The target is ELKS/Rab6-interacting/CAST family member 1-like, in this sequence: MSVIALTAAVDQADAALTFQHILRCEIGPSSSSAHQALTNYQIIQPLLELDQNRSKLKLYIGHLTALCHDRDPLILRGLTPPASYNLDDDQAAWENELQKMTQEQLQDELEKGERDNAELQEFANAILQQIADHCPDILEQVVNALEESS

The starting design is an 80-residue minibinder: SSHYTQAQLLYTQYKINGGENKKIISALKEIIKLLKKKANGEEVDDEEIERLLEEAIEEAEEESEEFAEELKEFKRDFLN

Structure prediction before any mutation:
Amino acid sequence: MSVIALTAAVDQADAALTFQHILRCEIGPSSSSAHQALTNYQIIQPLLELDQNRSKLKLYIGHLTALCHDRDPLILRGLTPPASYNLDDDQAAWENELQKMTQEQLQDELEKGERDNAELQEFANAILQQIADHCPDILEQVVNALEESS
Amino acid sequence: SSHYTQAQLLYTQYKINGGENKKIISALKEIIKLLKKKANGEEVDDEEIERLLEEAIEEAEEESEEFAEELKEFKRDFLN
């Protein structure tokens, strides 16, 4: 079931590219409805991927933070979480709002998603650097956890 | 910090930043294994570590210039 669902998601991306070709051959490139629908799909797909990665980064940061707090809470002293880490977003509501957005709003969301991901990555890297500097023996636990989650 | 710690840091950063290149991952994991043995006083082949670093650097240059430069800096520190 899960493998079939993943295969369907990949095939959906391929089907969208094929569908665009068919529409252009039968309806023509001037069809604004078909063009707009395909353009929105091309922006929404990377937005969903960025949001999945954002959630994954927040889980990694939470795990790293817990390891540091269990050893020595002062390891994280001086690190400030980015605003995007503390947001309590409802993913289902956000996905529904994407369907209502204009192309310009979707592009703005893409840029925001890229910034939020970069901020979270920088914060996660800063935590790892503190672990390496102050509690390097914890890094083996982190390596093992990352190997098991792949 | 030691070369063992530095290699672990590079690996974890690569993975957390979304790195998926199996050749990079495999090379870094073997480097970590060898550096752990070296840190424990075992004899290891430093030329094998260098070879694995060169393999990872070559792959990283196609994927991320920034990460490739971090690996090159680590290699320079290891050889000196």

The site is largely helical. The target offers a hydrophobic stretch (Y60, L128, A132, L139, V142, V143, L146) bordered by polar residues such as N125, Q129, E140 and E147. The binder lays helix 1 along it, while its helix 2 lysines reach the two glutamates. All structures and outcomes here come from computation, not experiment.

## Mutant 1: T12->I/E70->M

The binder's T12 sits against the target's L128, V142, V143 and L146, while E70, on helix 4, makes no lasting contact. Predicted engagement of the target is about unchanged. I12 meets the same residues and M70 stays out of the interface, so the extra hydrophobicity seems to add little.

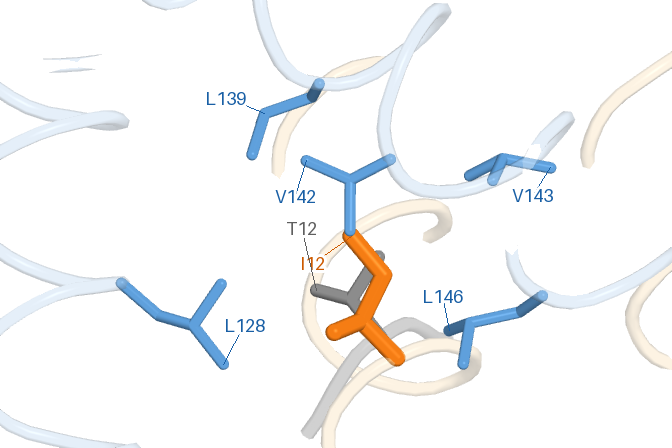
T12->I near the target's L128, V142, V143 and L146, with the old side chain gray, the new one orange and target residues blue. Each close-up shows one of several predicted models, with close polar atoms joined by dashes; the text goes by what most predictions agree on, which may be fewer bonds.

## Mutant 2: L9->E/K15->D

The binder's L9 touches the target's L128, Q129 and A132, and K15 touches L146. Predicted binding is severely impaired. The mutant cannot be placed on the target with confidence. Acidic groups probably suit these greasy surfaces poorly, though either mutation could be responsible.

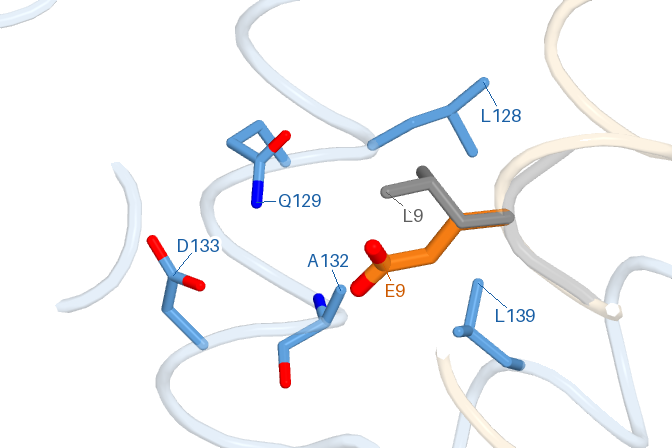
L9->E laid onto the earlier design's pose, near the target's L128, Q129 and A132.

## Mutant 3: Q8->M/K15->V

The binder's Q8 lies against the target's L139 and V143, and K15 against L146. The modelled hold on the target tightens, and both mutations carry forward. M8 keeps those neighbors and adds E140, V15 still meets L146, and the binder's K36 loses its salt bridge to E140. Nonpolar side chains plausibly match this surface better, but the two mutations' contributions cannot be separated.

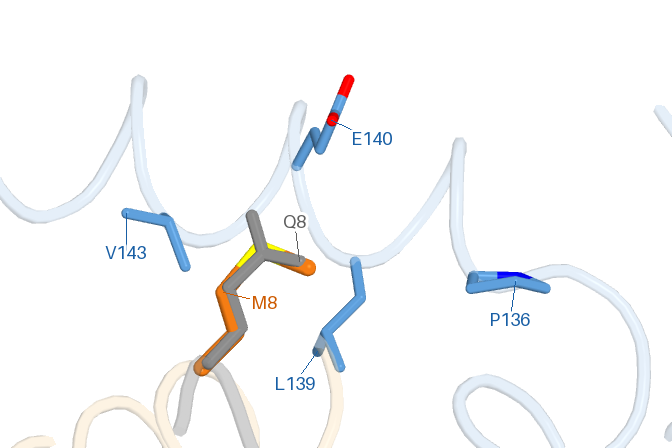
Q8->M beside the target's L139, E140 and V143.

## Mutant 4: Y11->R/N17->H

The binder's Y11 covers the target's V143, L146 and E147, while N17 touches Q121 and hydrogen-bonds to N125. Affinity is estimated to be far lower than that of the best design so far. R11 forms a salt bridge with E147 but leaves the hydrophobic residues, and H17 only grazes its neighbors. The new charge pair apparently cannot repay what is lost.

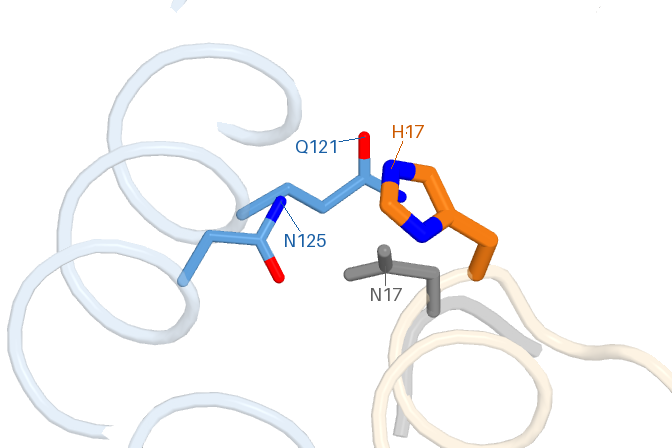
N17->H beside the target's Q121 and N125.

## Mutant 5: M8->I/Y11->F

The binder's M8 reaches the target's L139, E140 and V143, and Y11 spans V143, L146 and E147. The modelled complex appears less stable than the best design so far. I8 no longer reaches E140, and F11 keeps only V143. Shorter reach at either position may explain the drop.

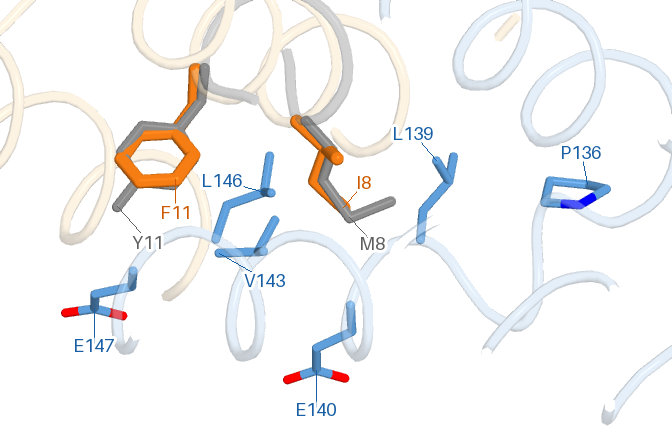
M8->I/Y11->F near the target's L139, E140, V143, L146 and E147.

## Mutant 6: T12->I/Q13->M

The binder's T12 now touches the target's L139 as well as L128, V142, V143 and L146, and Q13 rests on N125. This mutant is predicted to bind more weakly. I12 loses L139, M13 adds L128, and the binder's N17 loses its hydrogen bond to N125. Since I12 was tolerated in mutant 1, suspicion falls on M13, although the background has changed.

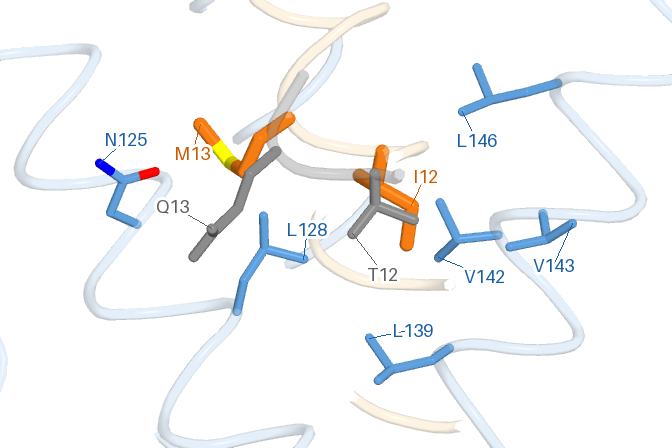
T12->I/Q13->M near the target's N125, L128, V142 and V143.

## Mutant 7: M8->W/T12->L

The binder's M8 and T12, a helical turn apart, share the target's L139 and V143. Predicted engagement wanes sharply. W8 loses E140, and L12 loses L139 and L146. Enlarging both side chains may keep the helix from seating properly.

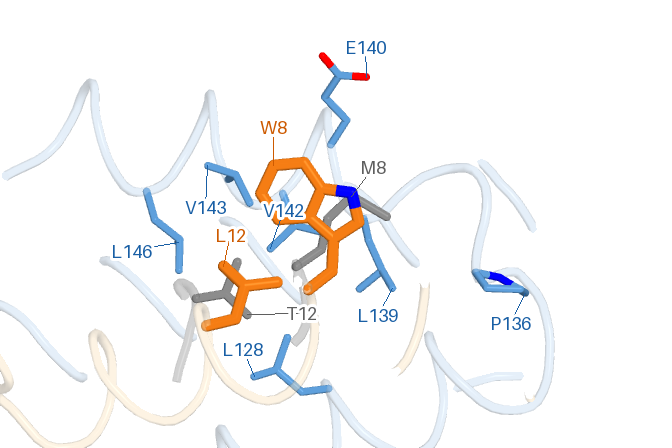
M8->W/T12->L facing the target's L128, L139, V142 and V143.

## Mutant 8: E47->K

The binder's E47, on helix 3, has no persistent contact with the target. Predicted binding is essentially preserved. K47 makes none either, which is probably why reversing the charge matters so little.

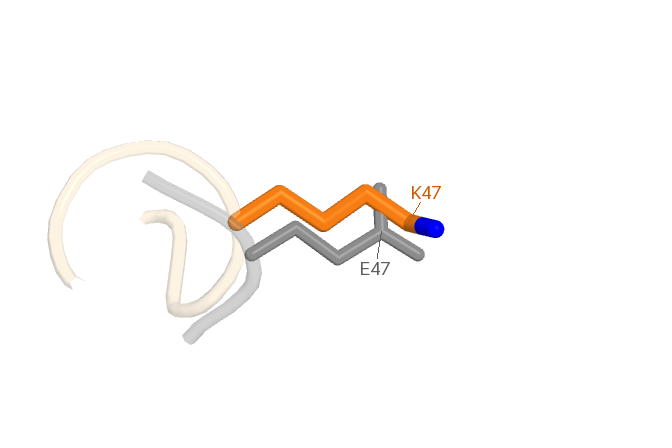
E47->K, with no target residue close enough to draw.

## Mutant 9: I16->P/N17->V

The binder's I16 touches the target's Y60 and L128, and N17 meets Q121 and N125. The modelled hold is about unchanged. P16 touches Y60 and L146, V17 touches L57 and Q121, and the backbone of the binder's T12 gains a hydrogen bond to Y60. Proline usually disrupts helices, but near the end of helix 1 it may cost less, and the new contacts may offset the lost ones.

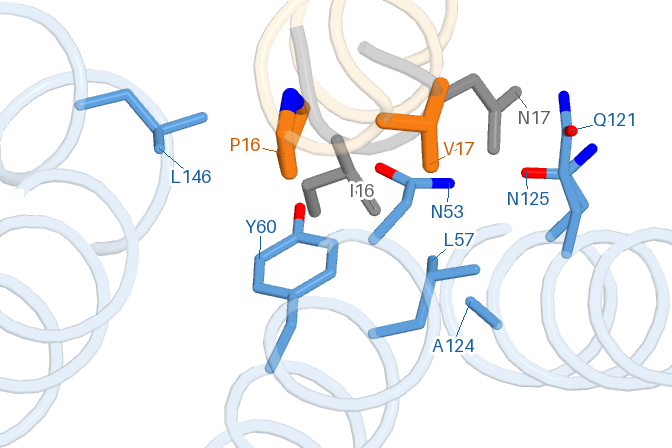
I16->P/N17->V near the target's L57, Y60, Q121 and L146.

## Mutant 10: Y4->R/M8->I

The binder's Y4 leans on the target's E140 and hydrogen-bonds to it, while M8 touches L139, E140 and V143. Estimated affinity is lower than that of the best design so far. R4 makes a salt bridge with E140, but I8 again falls short of that residue. The echo of mutant 5 points toward I8, without isolating it.

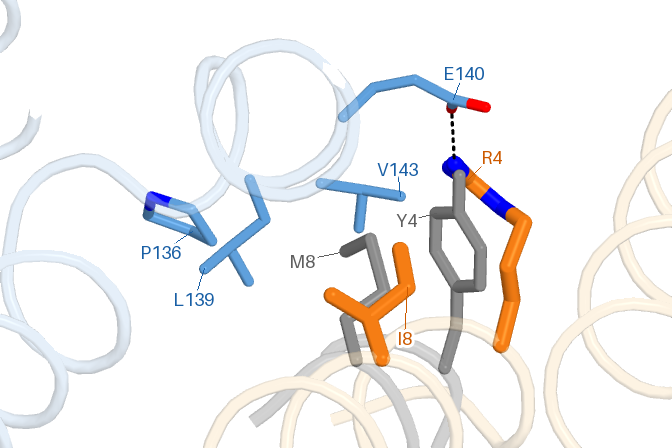
Y4->R/M8->I near the target's L139, E140 and V143.

## Mutant 11: M8->F/K29->V

The binder's M8 lies across the target's L139, E140 and V143, and K29 touches E147. The modelled complex appears much less stable than the best design so far. F8 keeps methionine's partners, while V29 loses touch with the target. A rigid ring may fit less well than flexible methionine, or the missing lysine may be the problem.

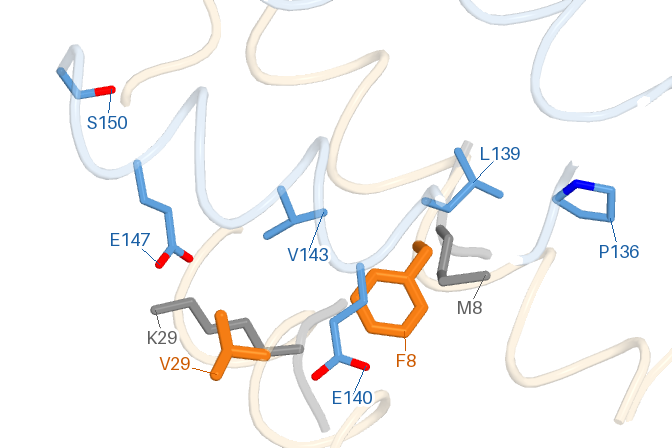
M8->F/K29->V near the target's L139, E140, V143 and E147.

## Mutant 12: T12->S

The binder's T12 sits amid the target's L128, L139, V142, V143 and L146. With serine there, the binder is predicted to bind more strongly, and the mutation carries forward. S12 itself touches only L128, but the binder's V15 gains Y60, and I16 gains A124 and L146. Removing a methyl group may let the helix settle differently, though similar shifts appear in weaker mutants, so contacts alone do not explain the gain.

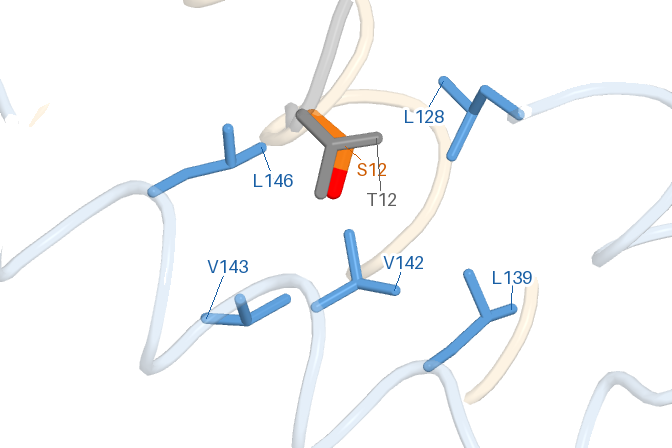
T12->S facing the target's L128, L139, V142, V143 and L146.

## Mutant 13: L9->Y

The binder's L9 now touches the target's L128 and A132. Predicted engagement stays about the same, so L9 remains. Y9 keeps both contacts and hydrogen-bonds to Q129. There seems to be room for a ring, but an exposed hydrogen bond competes with water and may bring little.

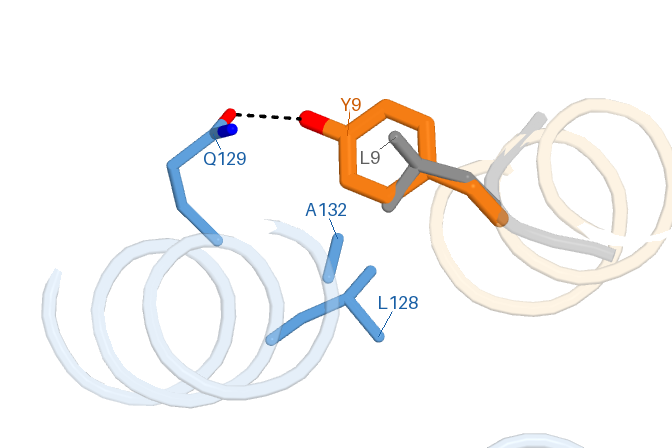
L9->Y beside the target's L128, Q129 and A132.

## Mutant 14: S12->G

The binder's S12 touches just the target's L128. Predicted binding is roughly preserved, and S12 stays. G12 only brushes L128 and L146, suggesting that serine helps by being small more than through its hydroxyl.

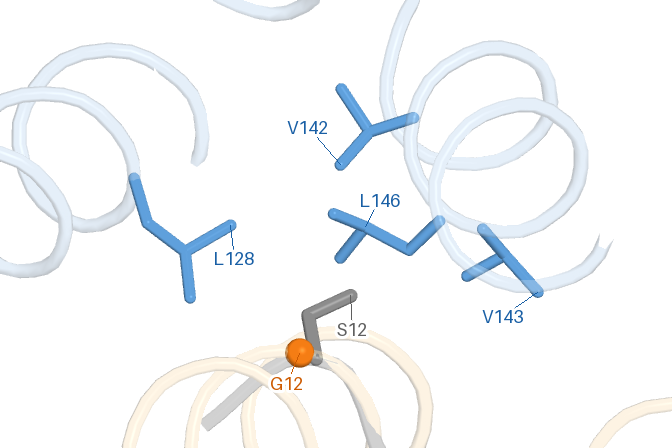
S12->G facing the target's L128, V142, V143 and L146.

## Mutant 15: I16->F

The binder's I16 nestles among the target's A124, L128 and L146. The modelled hold loosens greatly. F16 adds Y60 and L64, but the binder's V15 loses Y60, N17 loses Q121, and E20 loses its salt bridge to K56. The ring probably takes too much room, displacing its neighbors.

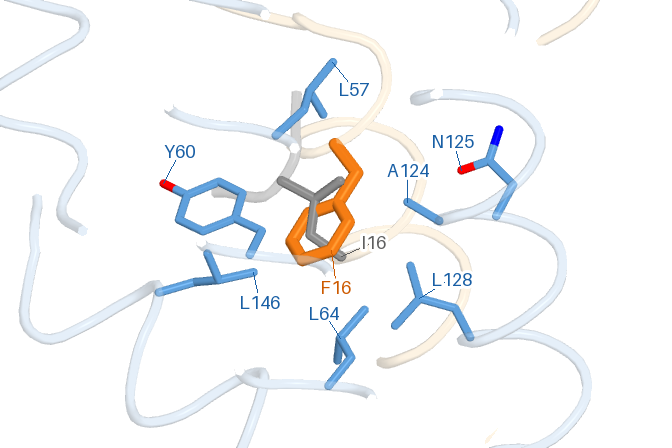
I16->F among the target's Y60, L64, A124, L128 and L146.

## Mutant 16: K29->R

The binder's K29 forms a salt bridge with the target's E147. Estimated affinity is close to that of the best design so far, which keeps K29. R29 retains the bridge, touches V143 and hydrogen-bonds to N144. The positive charge they share may be what matters.

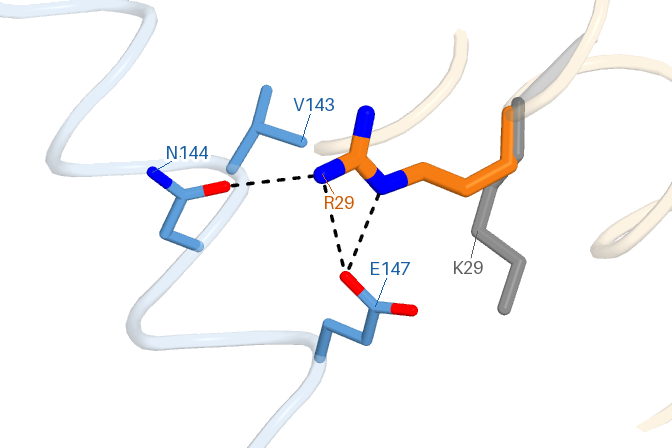
K29->R near the target's V143, N144 and E147.

## Mutant 17: S12->I/I16->F

The binder's S12 touches the target's L128, and I16 touches A124, L128 and L146. The modelled complex appears far less stable than the best design so far. I12 adds L139, V142 and V143, and F16 again reaches Y60 and L64, but the binder loses N17's hydrogen bond to N125 and K29's salt bridge to E147. F16 alone was already costly, and a larger residue at 12 does not rescue it.

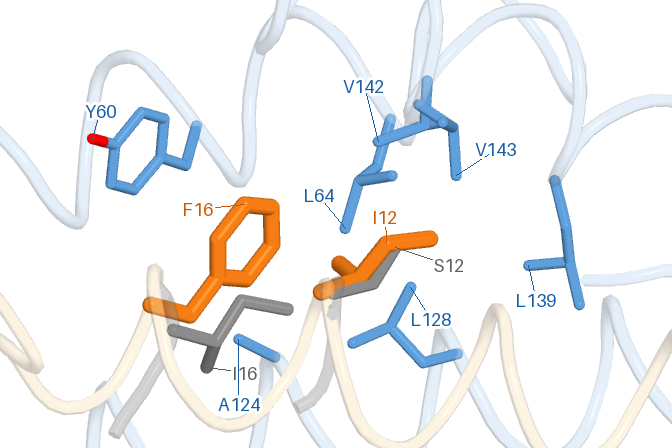
S12->I/I16->F near the target's Y60, L64, L128, V142 and V143.

## What this target wants

The best design overall is mutant 12, carrying Q8->M/T12->S/K15->V: SSHYTQAMLLYSQYVINGGENKKIISALKEIIKLLKKKANGEEVDDEEIERLLEEAIEEAEEESEEFAEELKEFKRDFLN

It is predicted to bind far better than the starting design, with a confidently modelled interface.

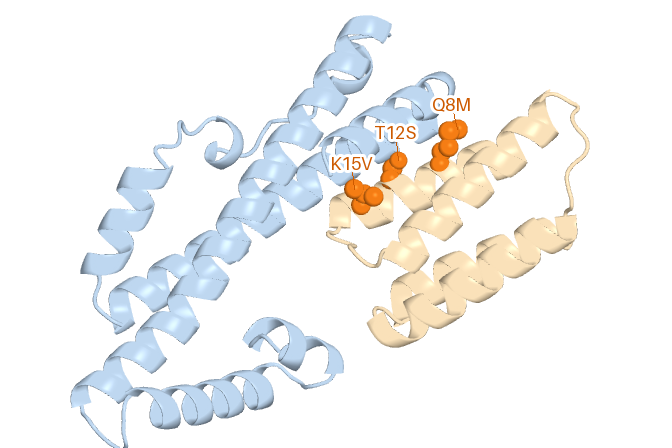
The final complex, with the target pale blue, the binder pale orange and side chains that differ from the start as orange spheres.

The predictions favor a mostly hydrophobic face on binder helix 1, with a small residue at its center. Position 8 does best with flexible methionine over the target's L139 and V143, and position 9 takes leucine or tyrosine against L128 and A132. Position 12 prefers serine, with glycine about as good. Valine at 15 and isoleucine at 16 cover the target's Y60, A124, L128 and L146, and the binder's Y11 is worth keeping over V143.

Around that face, the favored design pairs the binder's Y4 and K36 with the target's E140, N17 with N125, E20 with K56, and K29 with E147, where arginine serves too.

The clearest thing to avoid is phenylalanine at 16. The predictions also disfavor, though only in paired mutations, acids at 9 and 15, replacing Y11, and isoleucine or aromatic rings at 8. On this target, fit appears to matter more than added contacts.